Nanobody design against the sulfurtransferase subunit TusB

The surface this binder covers on TusB, a sulfurtransferase complex subunit from Spirabiliibacterium, is made up of a helix, strands and neighbouring loops, with charged side chains set among hydrophobic ones. The binder is a nanobody (VHH) of 126 residues. All structures and binding outcomes here are computer predictions, not measurements.

Target sequence: MLYTFSKSYYPEDELSLILANLRVDDAVLLWQEGVMLAQTHRTLLHALQTPCYALAQDIKARNLTALFAELPIIEQIDMAELVRVSERFHPQLAL

Starting nanobody: QVQLVESGGGSVQAGGSLRLSCAASGNIRFIDLMGWFRQAPGKEREGVAALNTEDGTTYYADSVKGRFTVSLDNAKNTVYLQMNSLKPEDTALYYCAARTLFSDGGRLTASRYAYWGQGTQVTVSA

Predicted complex (target, then binder):
């Protein structure tokens, strides 16, 4: 399953519960305002056992390029790569 | 999480050979691309070679083509870098890296790789 995060804020207890229930074949996508989670919840994202992706255009639009350079575990992807992620990890769960 | 452990570094004279190894472990089922990078003192980390783990396709920086060979042992989840005809300019800290998504863009671009080893030193004397 692909868990997509589009909001800049999620309560810590809710976010932690979602991430604790990730399975071996799941992945995380940060896009839109959800790229802000790398700033506000860095430790939780760094501890992920699943792939984690972030949409590069949303990172650039919010001036977060330097932040994500420090977080290589979060793979930056373009729109063509997002299509491949969606084909590999399905269905999607929008959060 | 993915762990990468490099080995096989050392010192050799120019013209010599070394073989580097990178053992991958953990949640490696999604790794599509493994690469070798190097960083000399005062320089940026640069791509050396990469291998698509699905189809075995290899990619090389122009500076190492014909001298270096990257290969994969699927049974051991280990990627090798065979380095022949070594030059003093090959002296660097060599890193193994991996990413879970392959694309033709950025296959030798360090910022596209999610997982990194600690590095192994290669020193080539004149």
């Amino acid at each position: 399953m692909l868990y997509t995060f589009s909001k800049s804020y999620y309560p810590e207890d809710e976010l932690s519960l979602i991430l604790a229930n990730l399975r071996v074949d799941d992945a995380v996508l940060l896009w839109q305002e959800g790229v802000m989670l790398a700033q506000t919840h860095r430790t939780l994202l760094h501890a992920l056992q699943t792939p984690c992706y972030a949409l590069a255009q949303d990172i650039k639009a919010r001036n977060l390029t330097a932040l994500f350079a420090e977080l290589p575990i979060i793979e930056q992807i373009d729109m063509a790569e997002l299509v491949r992620v969606s084909e590999r990890f399905h269905p999607q769960l929008a959060l | 999480q993915v762990q990468l452990v490099e080995s096989g570094g050392g010192s050799v004279q120019a013209g010599g050979s070394l073989r580097l190894s990178c053992a991958a472990s953990g949640n490696i089922r999604f790794i599509d691309l493994m690469g070798w990078f190097r960083q000399a003192p005062g320089k940026e980390r640069e791509g050396v070679a990469a291998l698509n783990t699905e189809d075995g396709t290899t990619y090389y920086a122009d500076s190492v083509k014909g001298r270096f060979t990257v290969s994969l042992d699927n049974a051991k989840n280990t990627v090798y870098l065979q380095m022949n005809s070594l030059k003093p300019e090959d002296t660097a800290l060599y890193y193994c890296a991996a990413r879970t998504l392959f694309s033709d863009g950025g296959r030798l671009t360090a910022s596209r790789y999610a997982y990194w080893g600690q590095g192994t030193q290669v020193t080539v004397s004149a």

Residues are numbered sequentially along each chain, not by an antibody scheme. The starting nanobody meets the target mainly through CDR1 and CDR3. Each step mutates the parent sequence, meaning the best design so far, and is compared with it.

Step 1. p.Asn27Glu/p.Arg99Lys/p.Tyr113Ser/p.Tyr115Asn is predicted to weaken binding greatly. In the parent, CDR3 Arg99 forms salt bridges with target Glu75 and Glu81, and Tyr115 rests on target Ile73. CDR1 Asn27 and CDR3 Tyr113 only graze the target. Lysine keeps the charge but has less reach than arginine, and asparagine offers little surface to an isoleucine. Either might matter, but the variant cannot be placed reliably and no mutation is isolated. The parent stays.

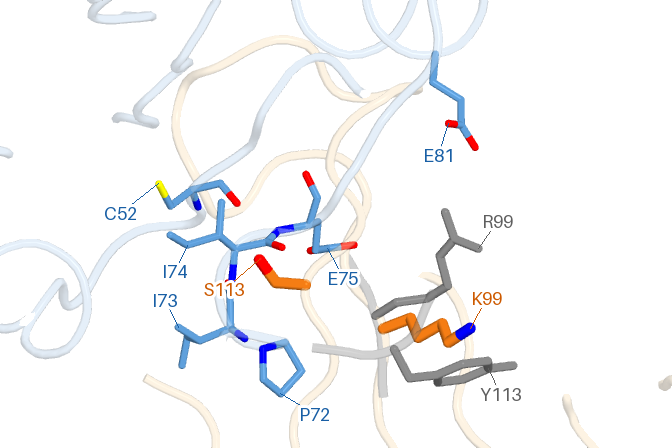
The binder's p.Arg99Lys and p.Tyr113Ser, overlaid on the parent's pose near target Pro72, Ile73, Glu75 and Glu81, with old side chains gray, new ones orange and target residues blue. Only one of the repeated predictions is pictured each time, with dashes for its possible hydrogen bonds; a bond that most other predictions lack is treated as absent in the text.

Step 2. The predicted outcome of p.Phe30Val/p.Arg99Lys/p.Arg112His/p.Ala114Leu is a much less stable complex. CDR1 Phe30 lies against target Asp25, Arg88 and Phe89, a patch that valine may be too small to cover. In CDR3, Arg99 and Arg112 pair with target glutamates, and Ala114 sits on target Ile73 and Glu75. Histidine is mostly uncharged, and leucine needs more room than alanine. No dependable pose emerges to separate these possibilities, and the variant is dropped.

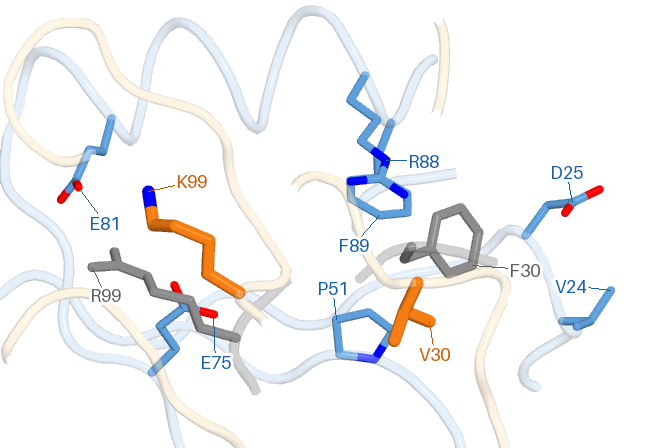
The binder's p.Phe30Val and p.Arg99Lys with target Asp25, Glu75, Glu81, Arg88 and Phe89.

Step 3. With p.Phe102Pro, the binder is expected to bind more strongly. CDR3 Phe102 offers a backbone hydrogen bond to target Arg84. Proline keeps that bond and also nestles against Arg84, Val85 and Arg88 of the target helix. Its compact ring probably fits the helix surface while restraining the loop.

Nearby contacts shift too. Binder Arg99 gives up its salt bridges, and Thr100 no longer leans on target Glu75. Binder Asp104 now pairs with target Arg84, the Leu101 backbone bonds to target Glu75, and Arg112 bonds to the backbone of target Gln76. Pro102 is carried forward.

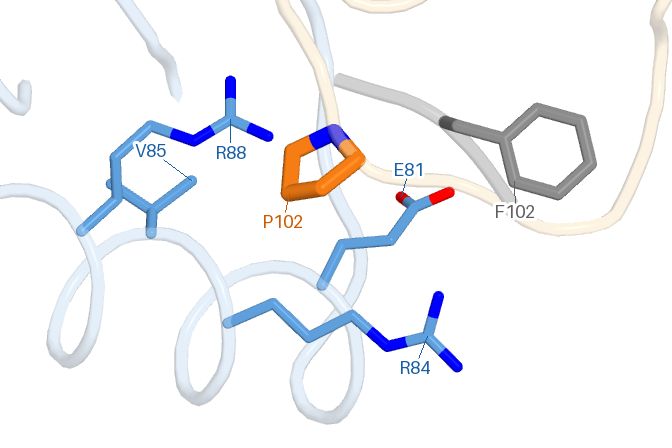
The binder's p.Phe102Pro beside target Glu81, Arg84, Val85 and Arg88.

Step 4. Introduce p.Leu101Arg and the prediction is a steep decline in binding. In the parent, CDR3 Leu101 presses against target Glu75 and hydrogen-bonds to it through its backbone. A positive charge might seem suited to a neighbouring glutamate, yet the variant finds no convincing pose, so its contacts cannot explain the result. Leucine is retained.

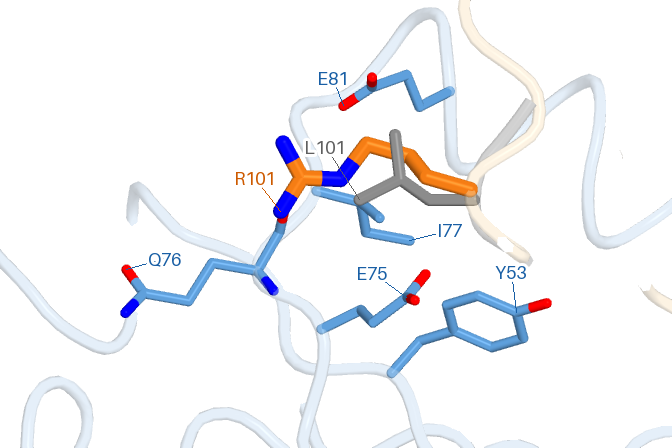
The binder's p.Leu101Arg with target Tyr53, Glu75, Gln76, Ile77 and Glu81.

Step 5. On this prediction, p.Phe30Tyr/p.Leu33Val/p.Leu101Ile/p.Gly105Thr makes binding stronger. In CDR3, Ile101 keeps leucine's contacts with target Glu75 and extends to target Ile77 and Glu81, which suggests that its branched shape fits well there. In CDR1, Tyr30 stays on target Asp25 and Phe89 but loses phenylalanine's contacts with Pro51 and Arg88. Position 33 remains off the interface, and Thr105 just brushes target Glu81.

Target Arg88 also gains a salt bridge with CDR2 Glu54 and loses its bond to the binder's Thr100 backbone. The credit cannot be divided, and all four mutations enter the parent sequence.

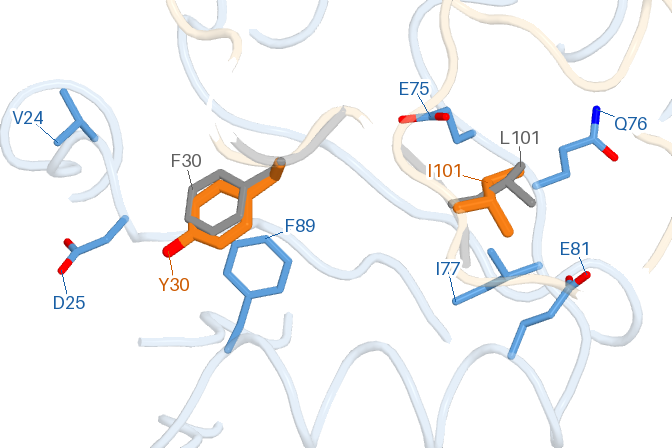
The binder's p.Phe30Tyr and p.Leu101Ile with target Asp25, Glu75, Ile77, Glu81 and Phe89.

Step 6. A CDR1 mutation, p.Asp32Leu, weakens predicted binding to the target. Binder Asp32 forms a salt bridge with target Arg88, whereas leucine can only lie against it. The bridge from binder Glu54 to the same arginine also disappears. New contacts from binder Tyr30 and Thr100 do not compensate, which suggests that Arg88 is better served by a negative charge than by hydrophobic cover. Asp32 stays.

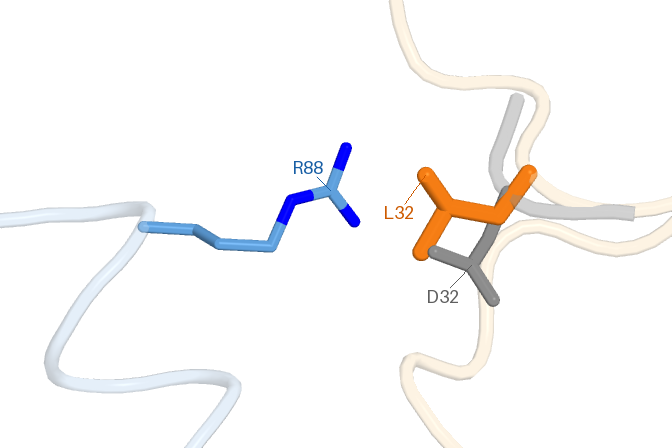
The binder's p.Asp32Leu next to target Arg88.

Step 7. p.Arg107Val improves predicted binding. Neither arginine nor valine at this CDR3 position makes lasting contact with the target. Elsewhere, the backbone bond from binder Ile101 to target Glu75 is lost, as is the salt bridge from binder Asp104 to target Arg84. The contacts therefore do not explain the gain, although an indirect effect on loop shape is possible. Val107 joins the parent sequence.

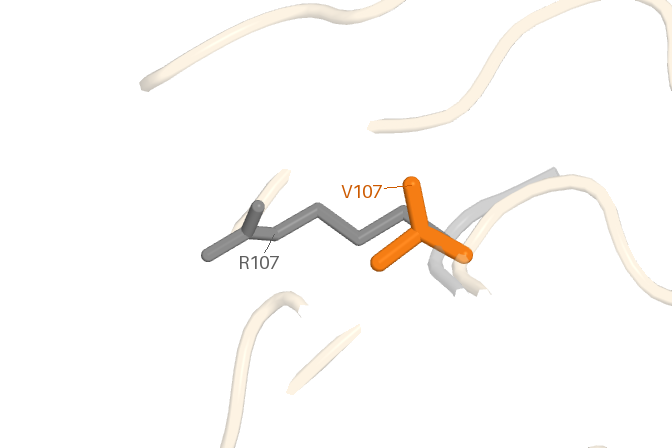
The binder's p.Arg107Val, with no target residue close enough to draw.

Step 8. The computed outcome of p.Met34Val is a complex about as stable as before. This CDR1 position stays clear of the target with either hydrophobic side chain, consistent with the lack of effect. The parent keeps methionine.

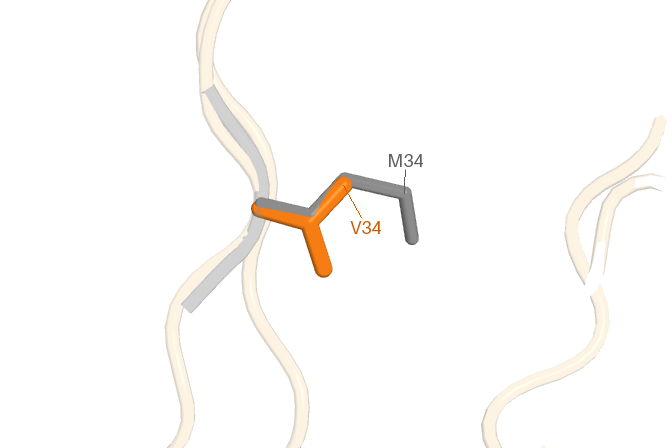
The binder's p.Met34Val, with no target residue within drawing range.

Step 9. Mutated by p.Arg29Lys/p.Tyr30Glu/p.Arg112Gln/p.Tyr115Arg, the binder is predicted to bind far less strongly. In the parent, target Asp25 takes a salt bridge from Arg29 and a hydrogen bond from Tyr30. Glutamate at 30 would remove the ring and put a like charge beside that aspartate. Gln112 cannot keep the salt bridge to target Glu81, and Arg115 brings a charge to the hydrophobic target Ile73. These are only candidate causes, since the variant has no trustworthy pose. The parent is unchanged.

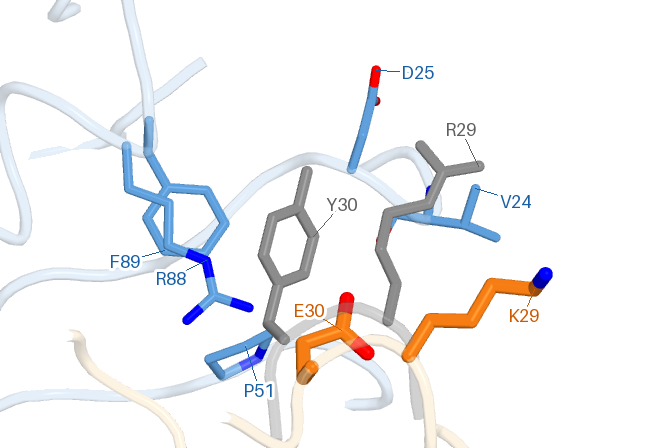
The binder's p.Tyr30Glu and p.Arg29Lys with target Val24, Asp25, Pro51, Arg88 and Phe89.

Step 10. Introduce p.Thr53Val and there is essentially no shift in predicted binding. The swap replaces a hydroxyl with a methyl group in CDR2, and neither residue engages the target steadily. Threonine remains in the parent.

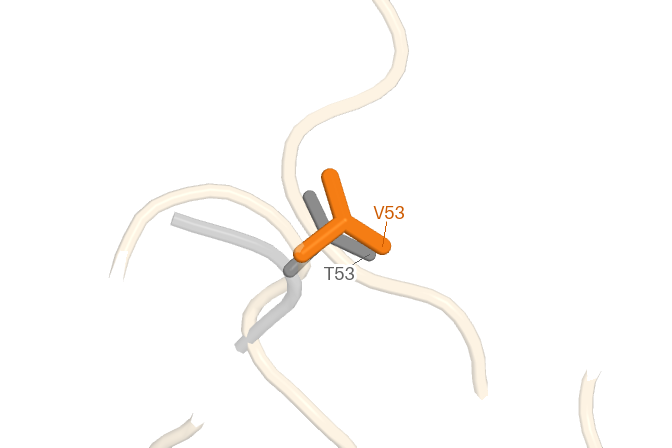
The binder's p.Thr53Val, with no target residue near enough to be shown.

Step 11. In the model, p.Asp32Thr/p.Ile101Gly/p.Ser103Gln/p.Tyr113Glu makes binding much weaker. Threonine removes the charge facing target Arg88, and glycine removes the side chain lying on target Glu75, Ile77 and Glu81. Glutamine is longer than CDR3 Ser103, which hydrogen-bonds to target Glu81, while Tyr113 has only a glancing contact with target Pro72. The variant's placement is too uncertain to show which change matters most, and it is set aside.

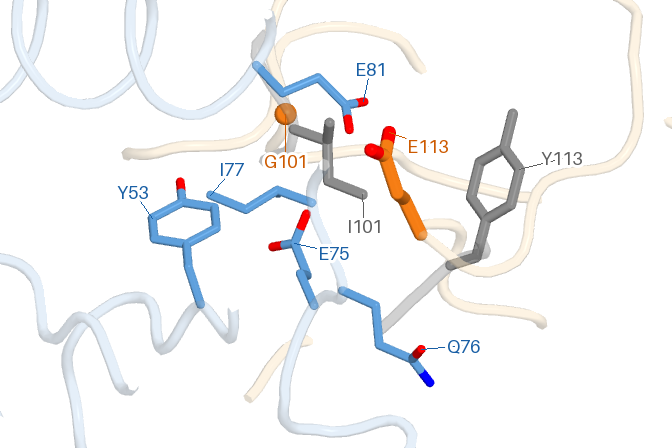
The binder's p.Ile101Gly and p.Tyr113Glu, with target Tyr53, Glu75, Ile77 and Glu81.

Step 12. A set spanning CDR1 and CDR3, p.Tyr30Leu/p.Ser103Asn/p.Tyr113Asp/p.Tyr115Leu, sharply weakens predicted binding. Leucines replace the aromatic rings lying on target Phe89 and Ile73, and Leu30 has no hydroxyl to offer target Asp25. Asparagine adds bulk beside target Glu81, and Asp113 adds a charge at the edge of the site. Hydrophobic character alone may not substitute for the tyrosines, but without a reliable pose or separate tests this is conjecture. The parent stands.

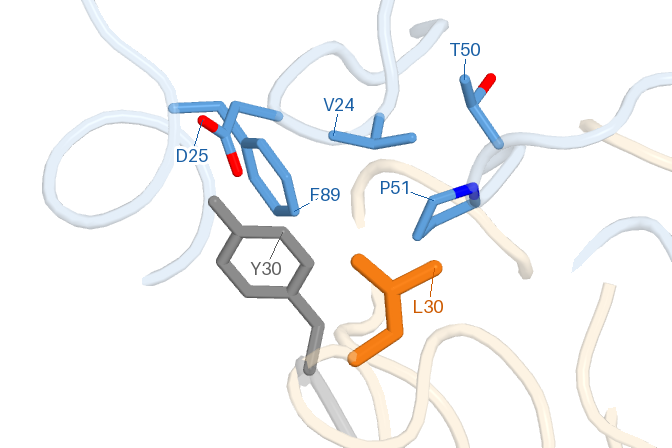
The binder's p.Tyr30Leu, overlaid on the parent's pose near target Asp25, Thr50, Pro51 and Phe89.

Step 13. p.Ser103Tyr is predicted to weaken binding greatly. Binder Ser103 sits against target Glu81 and hydrogen-bonds to it. Tyrosine spreads over target Glu81 and Arg84 but loses that bond. The salt bridge from binder Glu54 to target Arg88 and the bond from the Thr100 backbone to target Tyr53 also go, although backbone bonds to target Arg88 and Glu75 return.

The position appears to need a small hydrogen-bonding side chain, which would also fit the glutamine and asparagine variants. Serine stays.

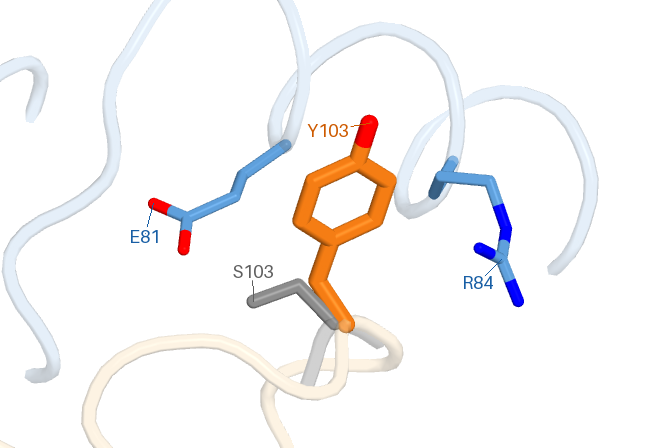
The binder's p.Ser103Tyr beside target Glu81 and Arg84.

Step 14. The modelled outcome of p.Pro102Leu is a less stable complex. Leucine keeps the backbone bond to target Arg84 and still touches Arg84 and Arg88, but it loses target Val85. Binder Ile101 regains its backbone bond to target Glu75 without making up the difference. Proline outperforms both phenylalanine and leucine here, so its shape and rigidity probably count for more than hydrophobic bulk. It is kept.

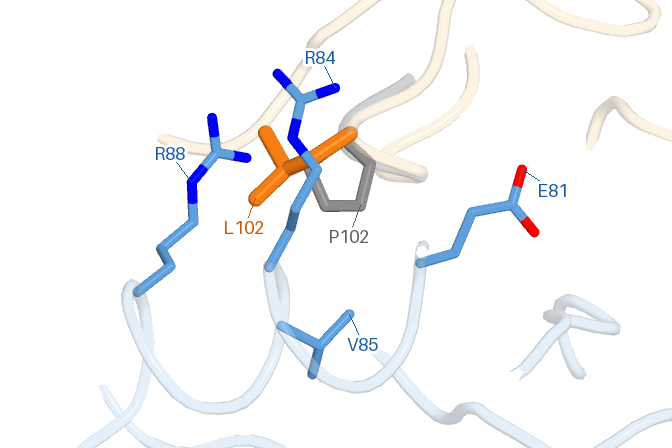
The binder's p.Pro102Leu with target Glu81, Arg84, Val85 and Arg88.

Step 15. If the binder carries p.Arg29Ala/p.Asp32Asn/p.Ile101Arg/p.Arg112Phe, it is expected to bind less strongly. Ala29 and Asn32 give up the salt bridges to target Asp25 and Arg88, and Phe112 falls away from the target. Arg101 trades isoleucine's packing for Arg112's former role, pairing with target Glu81 and bonding to the Gln76 backbone. Hydrogen bonds from binder Tyr30 to target Asp25 and from the Thr100 backbone to target Tyr53 are also lost.

Arginine can thus be accommodated at 101 in this background, unlike in step 4, perhaps because Arg112 no longer competes for the same partners. The lost CDR1 charges may contribute to the decline. The variant is not adopted.

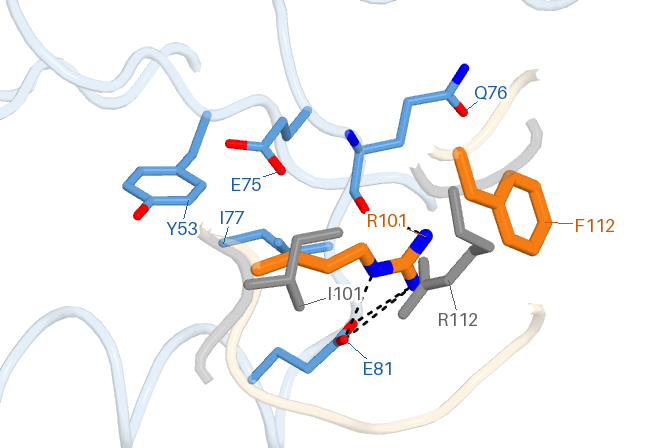
The binder's p.Ile101Arg and p.Arg112Phe with target Glu75, Gln76, Ile77 and Glu81.

Step 16. Introduce p.Tyr30Val/p.Thr105Asn/p.Arg112Tyr/p.Ala114Met and predicted binding declines steeply. Valine lacks the ring and hydroxyl that serve target Phe89 and Asp25, and tyrosine cannot replace Arg112's salt bridge to target Glu81. Methionine may crowd target Ile73 and Glu75, where alanine fits, whereas Thr105 has little contact to lose. The variant does not settle into a credible pose, so no single cause can be assigned. The parent is retained.

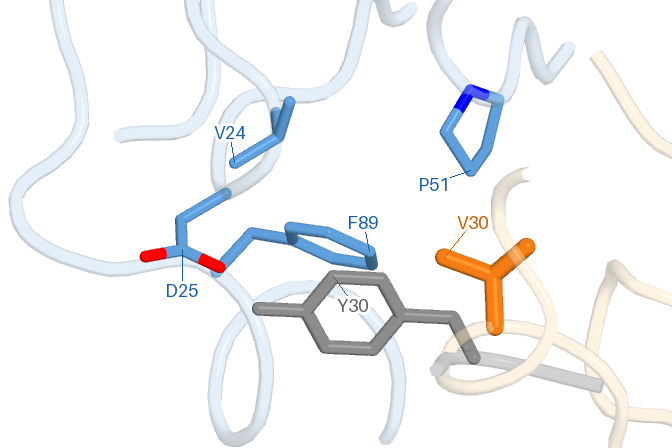
The binder's p.Tyr30Val, overlaid on the parent's pose near target Val24, Asp25, Pro51 and Phe89.

The best design overall comes from step 7 and carries p.Phe30Tyr/p.Leu33Val/p.Leu101Ile/p.Phe102Pro/p.Gly105Thr/p.Arg107Val. It is predicted to bind far better than the starting nanobody, and its interface is modelled with confidence.

Final nanobody: QVQLVESGGGSVQAGGSLRLSCAASGNIRYIDVMGWFRQAPGKEREGVAALNTEDGTTYYADSVKGRFTVSLDNAKNTVYLQMNSLKPEDTALYYCAARTIPSDTGVLTASRYAYWGQGTQVTVSA

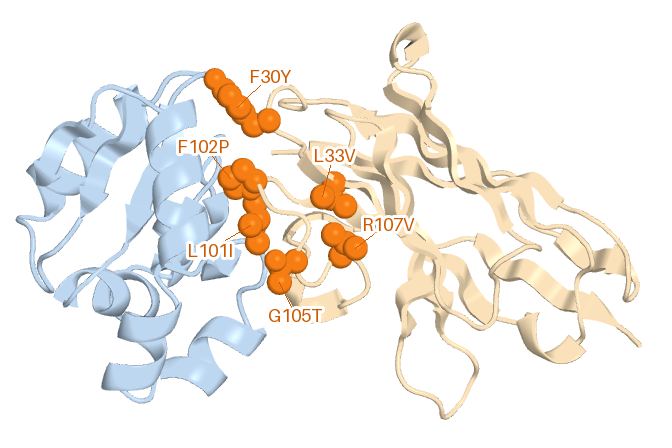
The final complex, with the target pale blue, the binder pale orange and side chains that differ from the start as orange spheres.

On this target, the predictions favor a close-fitting CDR3 core. Binder Thr100 hydrogen-bonds to target Tyr53 and Glu75, and branched Ile101 covers Glu75, Ile77 and Glu81. Rigid Pro102 fits the target helix at Arg84, Val85 and Arg88, while small, polar Ser103 bonds to Glu81. Single mutations support Pro102 and Ser103 directly. They also favor valine over arginine at 107, for reasons the contacts leave open.

Around that core, the predictions favor complementary charges: binder Asp32 and Glu54 for target Arg88, Arg29 for target Asp25, and Arg112 for target Glu81. Of these, only Asp32 is tested alone. Tyrosines at 30 and 115 cover target Phe89 and Ile73, with a small alanine at 114, though the evidence for these comes from combined mutations. The changes to avoid are bulk at 103, replacing Pro102, arginine at 101 alongside Arg112, and stripping away the salt bridges or aromatic contacts.